# Designing a nanobody against a DUF5318 domain-containing protein

The target was a DUF5318 domain-containing protein from Actinomycetota.

Target sequence: MKLGLNAAIIGTSAGVDYRLAREATLQAWRGGELSREQVCDAQRELQRNAEFCGSETSRPCPVCERVDLVEVTYVFGPWLPKHGRCVTTAKEMARLAERKSASQGYVVEVCNECGWNHLTRSRAIGG

Starting nanobody, numbered sequentially along the chain: QVQLVESGGGLVQAGGSLRLSCAASGRTFDIKAMGWFRQAPGKERESVAAISLLIGLPHYADSVKGRFTISRDNSKNTVYLQMNSLKPEDTAVYYCAASDSYDIDLVGGYVYWGQGTQVTVSS

Predicted structure:
Amino acid sequence: MKLGLNAAIIGTSAGVDYRLAREATLQAWRGGELSREQVCDAQRELQRNAEFCGSETSRPCPVCERVDLVEVTYVFGPWLPKHGRCVTTAKEMARLAERKSASQGYVVEVCNECGWNHLTRSRAIGG
Amino acid sequence: QVQLVESGGGLVQAGGSLRLSCAASGRTFDIKAMGWFRQAPGKERESVAAISLLIGLPHYADSVKGRFTISRDNSKNTVYLQMNSLKPEDTAVYYCAASDSYDIDLVGGYVYWGQGTQVTVSS
């Protein structure tokens, strides 16, 4: 099984919304069960992808409240890198959507100031 | 080189809980995923749960969904397995493993392994 589509969806279905898991994490932080370091733990690669290629949102970071979140999309599927493809342009996304093989996209929100990060949603692409 | 150290195993009664930890050290910047495998006596090693260190996407074997939760702490290069509602059939040696790719196919996708920690669930 690949980390991608089939095994990666065991706990999710196509079009999964991660809002409940996100809120549970934030509640744990607000209640002191998780430290700021534990929730603001974006790896450097994720932060660089968010800075270089992220899609801006109008939603402020739920932890630091200093900047708005950006979103990055990682796509897994046939003929894509096993560690996932960070999709950086609408043209690349459109090309993936035209493929006959289905892929699965995962959208991650990232705070470029403090390093908060969390999955937001997933969806099927192409097919 | 990466070293993985498991902790948190032990003896617990059925219905109980344990929390396993796995700390990675060494050249950890290339690790993309970490996971837990288990092996009971006389059985093949099987995957239990895995998590992407980059995006936090978790994966679970059907036999543990709803009972086990994997989580990560990138600031400590550590993953955790919270095991609730434990059953005697969960008894096994639990191994932490790490991959330089997000491919969590069985043993072939994982290049670093811990020494294992024994989990025993009594009736």

All structures and binding effects described here were computed rather than measured.

## Leu57Val/Asp105Asn

The binder's Leu57, in CDR2, packed against target Tyr106 and Leu119, while Asp105, in CDR3, had no stable contact. Shortening the first and neutralizing the second was predicted to leave binding about the same, and the starting design was kept. Val57 reached both partners, suggesting that leucine's length was unnecessary. The pose shifted, and binder Lys32 lost its salt bridge to target Glu45.

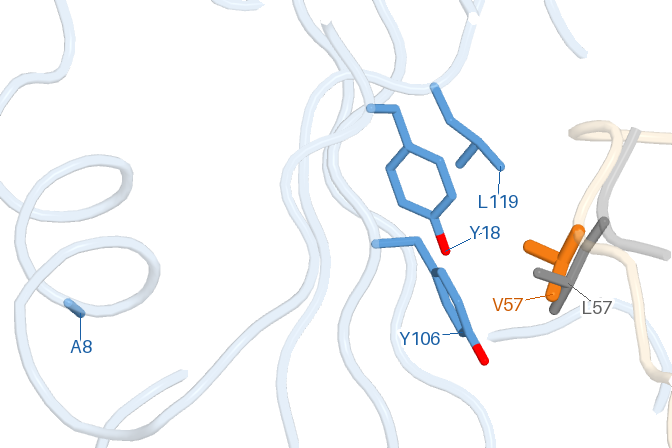
Leu57Val near target Tyr106 and Leu119, with the old side chain gray, the new one orange and target residues blue. In every panel, a dashed line is a polar contact in that particular model; the text counts only contacts that most of the models share.

## Leu53Thr/Asp105Glu

Leu53, in the binder's CDR2, only grazed target Gln43, and Asp105 had no regular partner. This mutant was predicted to diminish binding and was dropped. Neither new side chain gained a contact. The binder shifted and lost the Lys32 salt bridge, but the previous mutant had tolerated that loss, so the cause was unclear.

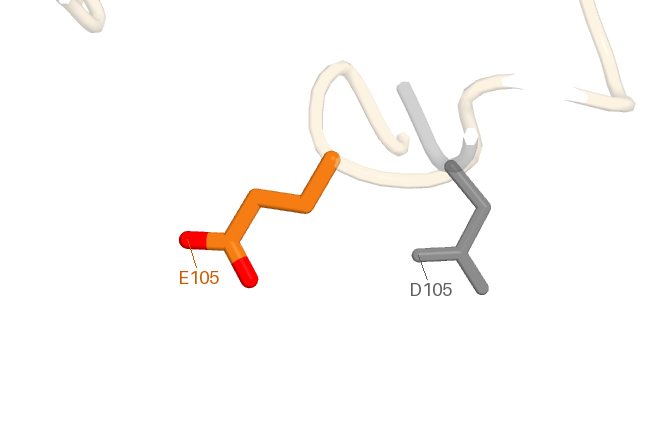
Asp105Glu, with the old binder overlaid on the new pose and no target residue close enough to draw.

## Asp105Asn/Gly108Ser

Neither of these binder CDR3 positions touched the target consistently. Together, the changes were predicted to boost binding, making this the best design so far. The new residues made no stable contacts either, and the Lys32 salt bridge again disappeared as the pose moved. An effect on loop conformation was possible, but the contacts did not explain the gain.

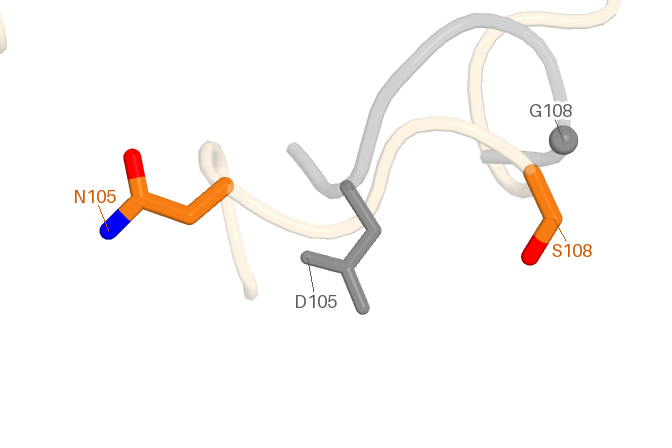
Asp105Asn/Gly108Ser, with the old binder overlaid on the new pose and no target residue within drawing range.

## Leu53Ile/Leu57Ile

Binder Leu53 brushed target Gln43, and Leu57 rested on target Tyr106 and Leu119. Replacing both with isoleucine was predicted to diminish binding, so the leucines stayed. Ile57 traded Leu119 for target Phe76, and the shifted binder lost a salt bridge and a hydrogen bond between its framework and target Asp41. Branching nearer the backbone may have altered how CDR2 sat.

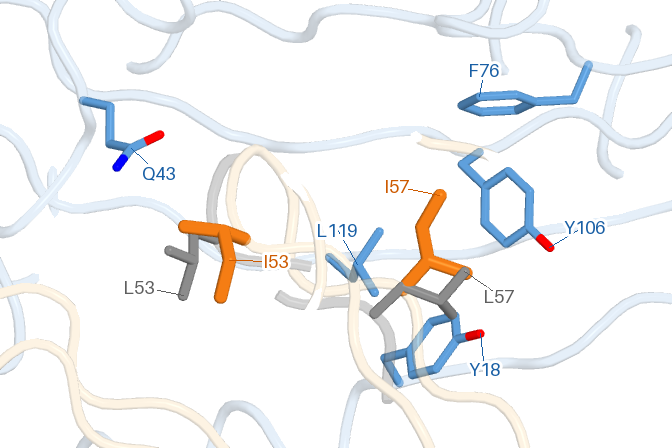
Leu53Ile/Leu57Ile beside target Gln43, Phe76, Tyr106 and Leu119.

## Leu54Gln/Ile55Arg

In the binder's CDR2, Leu54 packed against target Glu45, Leu46 and Tyr74, and Ile55 against target Tyr74, Phe76, Tyr106 and Val108. The mutant was predicted to diminish binding sharply and was discarded. It could not be placed reliably on the target. Polar and charged side chains probably suited this largely hydrophobic patch poorly, since burying them means stripping away bound water.

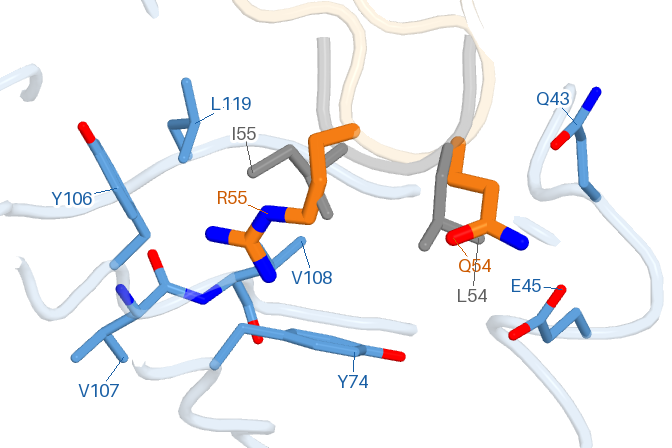
Leu54Gln/Ile55Arg overlaid on the earlier pose, near target Glu45, Tyr74, Tyr106 and Val108.

## Ile31Leu/Gly56Trp

The binder's Ile31, in CDR1, lightly touched target Gln43, as Gly56, in CDR2, did target Leu119. These changes were also predicted to diminish binding greatly, and were rejected. No convincing binding mode emerged. Tryptophan may have been too bulky, or the loop may have needed glycine's backbone freedom, though Leu31 could have contributed.

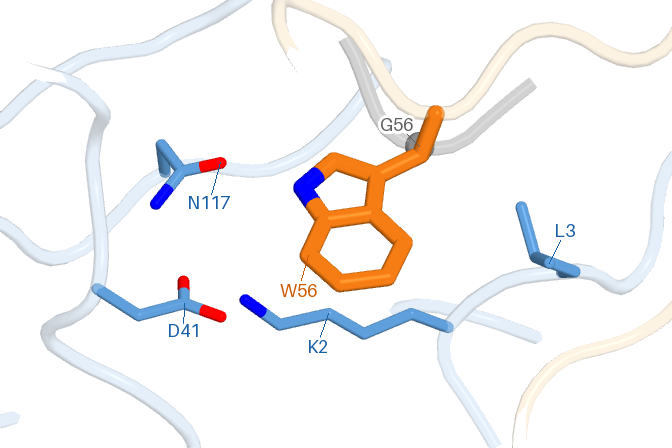
Gly56Trp with target Lys2, Leu3, Asp41 and Asn117.

## Ser52Asn/Leu57Ala

Binder Ser52, in CDR2, lacked a steady partner, while Leu57 lay against target Tyr106 and Leu119. The pair was predicted to boost binding and became the best design so far. Asn52 just reached target Phe76, and Ala57 kept only Tyr106. Elsewhere, binder Asn74 lost its hydrogen bonds to target Asp41, but the Leu53 backbone bonded to target Gln43, and binder Asp100 and Ser101 engaged target Lys82. A smaller residue 57 may have let the loops settle differently, although neither change was tested alone.

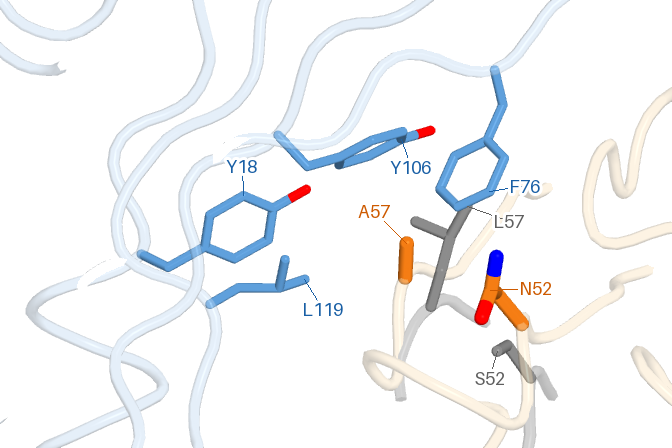
Ser52Asn/Leu57Ala near target Phe76, Tyr106 and Leu119.

## Tyr102Trp/Asp103Met

Tyr102, in the binder's CDR3, hydrogen-bonded to target Glu45, packed against Glu45, Phe76 and His83, and made a backbone-to-backbone hydrogen bond with Lys82. Binder Asp103 lay on target Gly77. The changes were predicted to diminish binding severely and were not kept. Trp102 packed only on Phe76 and Lys82, without either hydrogen bond, and Met103 found no lasting contact. The larger ring, lacking a hydroxyl, probably fitted this site less well.

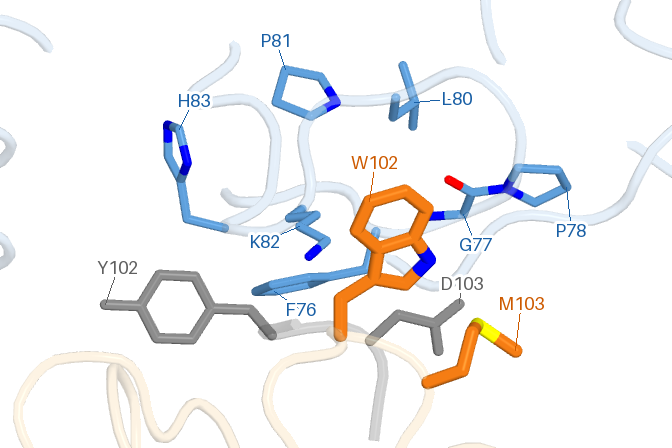
Tyr102Trp/Asp103Met beside target Phe76, Gly77, Lys82 and His83.

## Asp100Gln/Ser101Gly

Both binder CDR3 residues packed against target Lys82, with Asp100 also forming a salt bridge. Predicted to diminish binding, this mutant was set aside. Gln100 and Gly101 only skimmed the lysine. Losing the complementary charge and the serine side chain likely loosened the loop's hold.

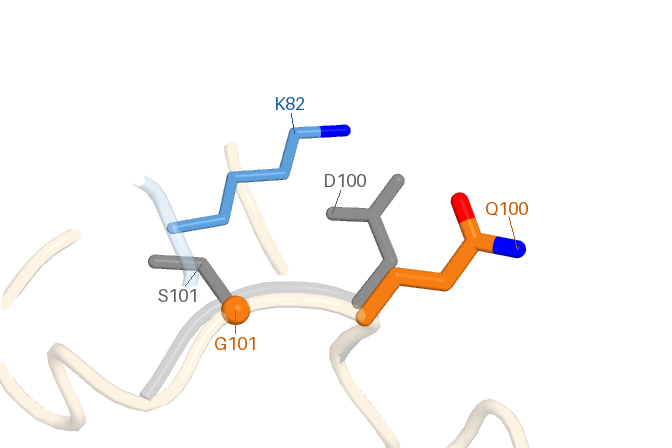
Asp100Gln/Ser101Gly next to target Lys82.

## Ser101Asn/Leu106Ile

Binder Ser101 leaned on target Lys82, while binder Leu106, also in CDR3, had no consistent contact. Predicted binding hardly moved, and the best design so far stood. Asn101 retained Lys82, Ile106 reached target Pro78, and binder Asp103 hydrogen-bonded to the target Gly77 backbone. Loss of the bond between binder Leu53 and target Gln43 may have offset these additions.

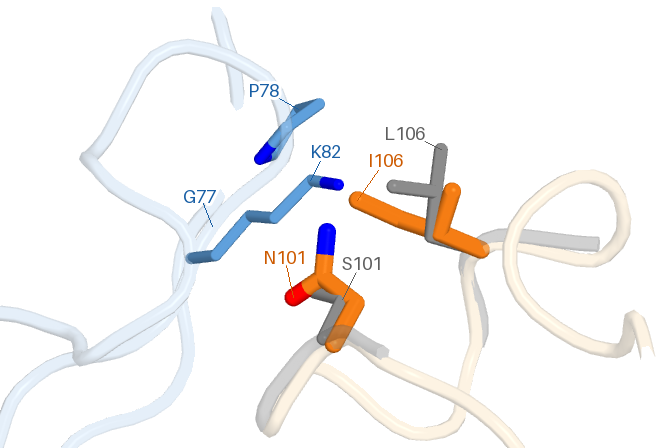
Ser101Asn/Leu106Ile with target Gly77, Pro78 and Lys82.

## Leu53Asn/Asp103Ala

The backbone of binder Leu53 hydrogen-bonded to target Gln43, and binder Asp103 touched target Gly77. This mutant was predicted to bind about as well and was not adopted. Asn53 preserved the backbone bond, and Ala103 packed on target Phe76 and Gly77, although a shift cost some framework contacts. Apparently position 53 did not need a hydrophobic side chain, nor position 103 a charge.

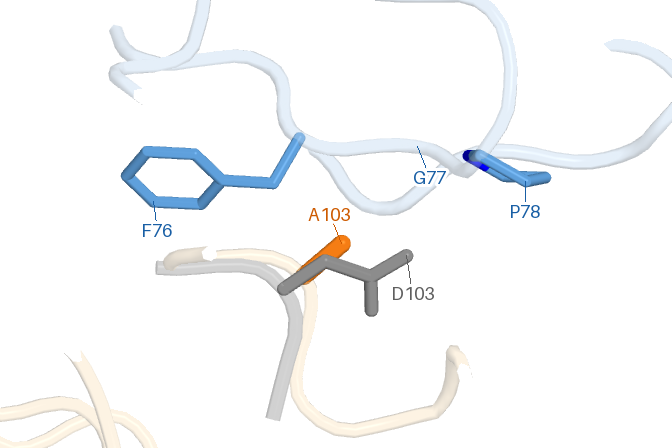
Asp103Ala near target Phe76, Gly77 and Pro78.

## Leu54Tyr/Asp100Gln

Binder Leu54 nestled among target Glu45, Leu46 and Tyr74, while binder Asp100 paired with target Lys82. A large predicted drop in binding ruled out this mutant. Tyr54 added hydrogen bonds to target Asn49, Tyr74 and the Leu46 backbone, but Gln100 let go of Lys82, and binder Tyr102 lost its hydrogen bond to Glu45. The new bonds seemingly could not compensate for a disturbed CDR3, which the bulkier ring may have crowded.

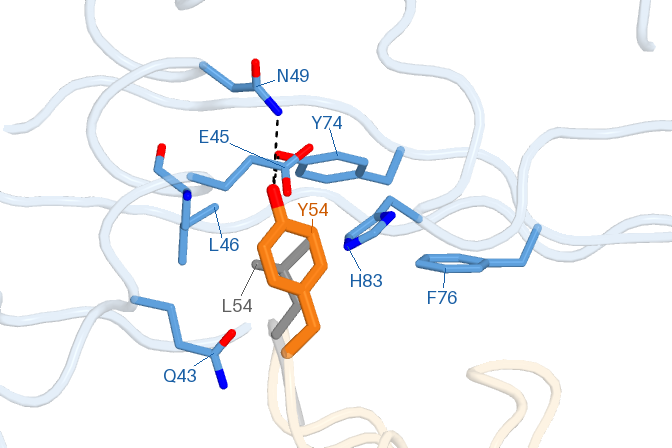
Leu54Tyr among target Glu45, Leu46, Asn49 and Tyr74.

## Leu53Ile/Tyr102Lys

Binder Leu53 made its backbone bond to target Gln43, and binder Tyr102 contacted target Glu45, Phe76, Lys82 and His83. The changes were predicted to diminish binding and were abandoned. Lys102 formed a salt bridge with Glu45 and retained the other partners, but Ile53 lost the backbone bond as the pose shifted. A flexible lysine may have filled the site less well than a ring, though Ile53 had also appeared in an earlier setback.

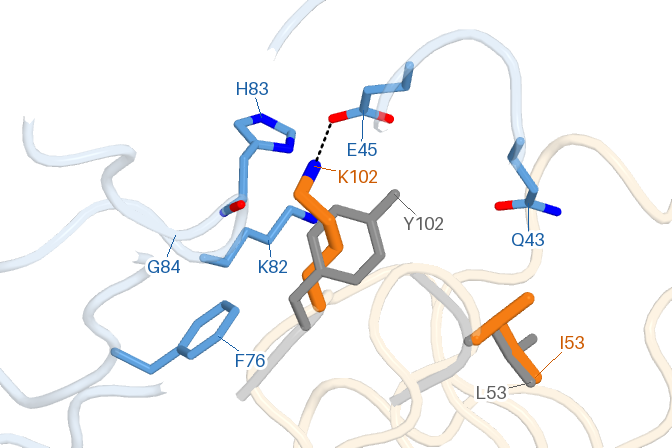
Leu53Ile/Tyr102Lys with target Gln43, Glu45, Phe76, Lys82 and His83.

## Asp30Glu/Pro58Thr

Binder Asp30, in CDR1, had no stable partner, and Pro58, in CDR2, made glancing contact with target Tyr18 and Leu119. This mutant was predicted to boost binding and became the best design so far. Neither new residue contacted the target consistently, and framework hydrogen bonds to target Gln38 and Asn117 disappeared. Removing proline might have relaxed CDR2, but the contacts offered no explanation.

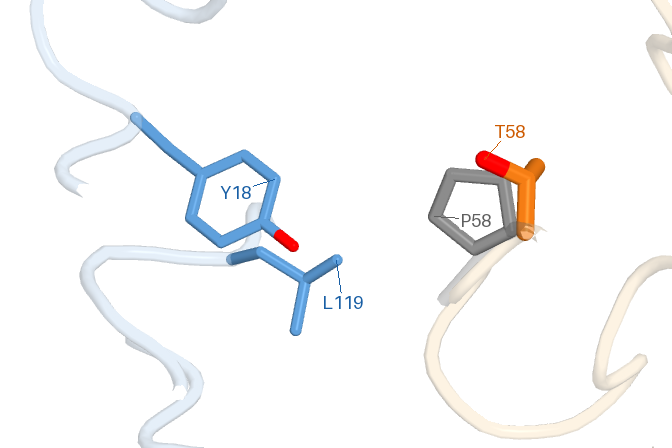
Pro58Thr near target Tyr18 and Leu119.

## Tyr102Val/Asp103Thr

Binder Tyr102 still spanned target Glu45, Phe76, Lys82 and His83, with Asp103 against target Gly77. These replacements were predicted to diminish binding drastically and were rejected. The model found no dependable pose. Valine was probably too short to span the tyrosine's site and could not replace its side-chain hydrogen bond, though Thr103 may have added to the damage.

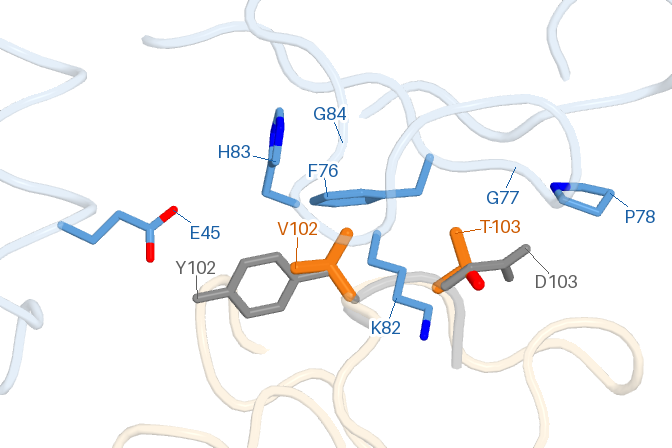
Tyr102Val/Asp103Thr overlaid on the earlier pose, near target Glu45, Phe76, Gly77, Lys82 and His83.

## The final design

The best design overall carried Asp30Glu/Ser52Asn/Leu57Ala/Pro58Thr/Asp105Asn/Gly108Ser. It was predicted to bind far better than the starting nanobody, with a confidently modelled interface.

Final sequence: QVQLVESGGGLVQAGGSLRLSCAASGRTFEIKAMGWFRQAPGKERESVAAINLLIGATHYADSVKGRFTISRDNSKNTVYLQMNSLKPEDTAVYYCAASDSYDINLVSGYVYWGQGTQVTVSS

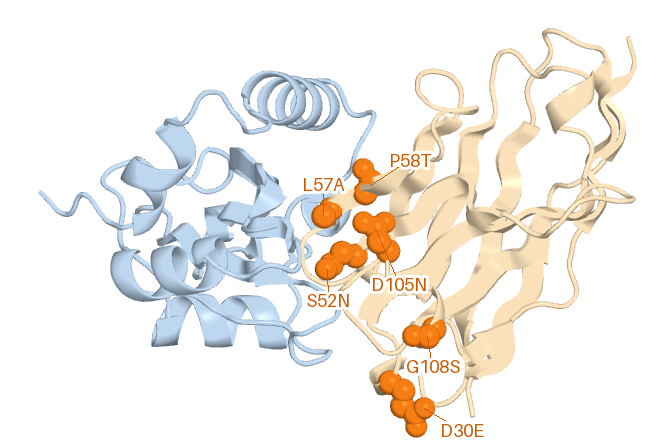
The final complex, with the target pale blue, the binder pale orange and the changed side chains as orange spheres.

## What the target wants from a binder

The predictions favored aliphatic side chains at binder positions 54 and 55, with leucine against target Glu45, Leu46 and Tyr74, and isoleucine against target Tyr74, Tyr106, Val108 and Leu119. Nearby, they favored keeping Gly56, and alanine sufficed at 57. In CDR3, they favored Tyr102, linking target Glu45, Phe76, Lys82 and His83, with acidic Asp100 and a small polar residue at 101 facing target Lys82.

Because changes came in pairs, individual effects remained inferences. The predictions argued against polar or charged replacements at 54 and 55, added bulk at 54 or 56, β-branched residues at 53, and giving up Asp100 or Tyr102. Extra contacts alone did not ensure better predicted binding, and the successful changes all left these central residues in place.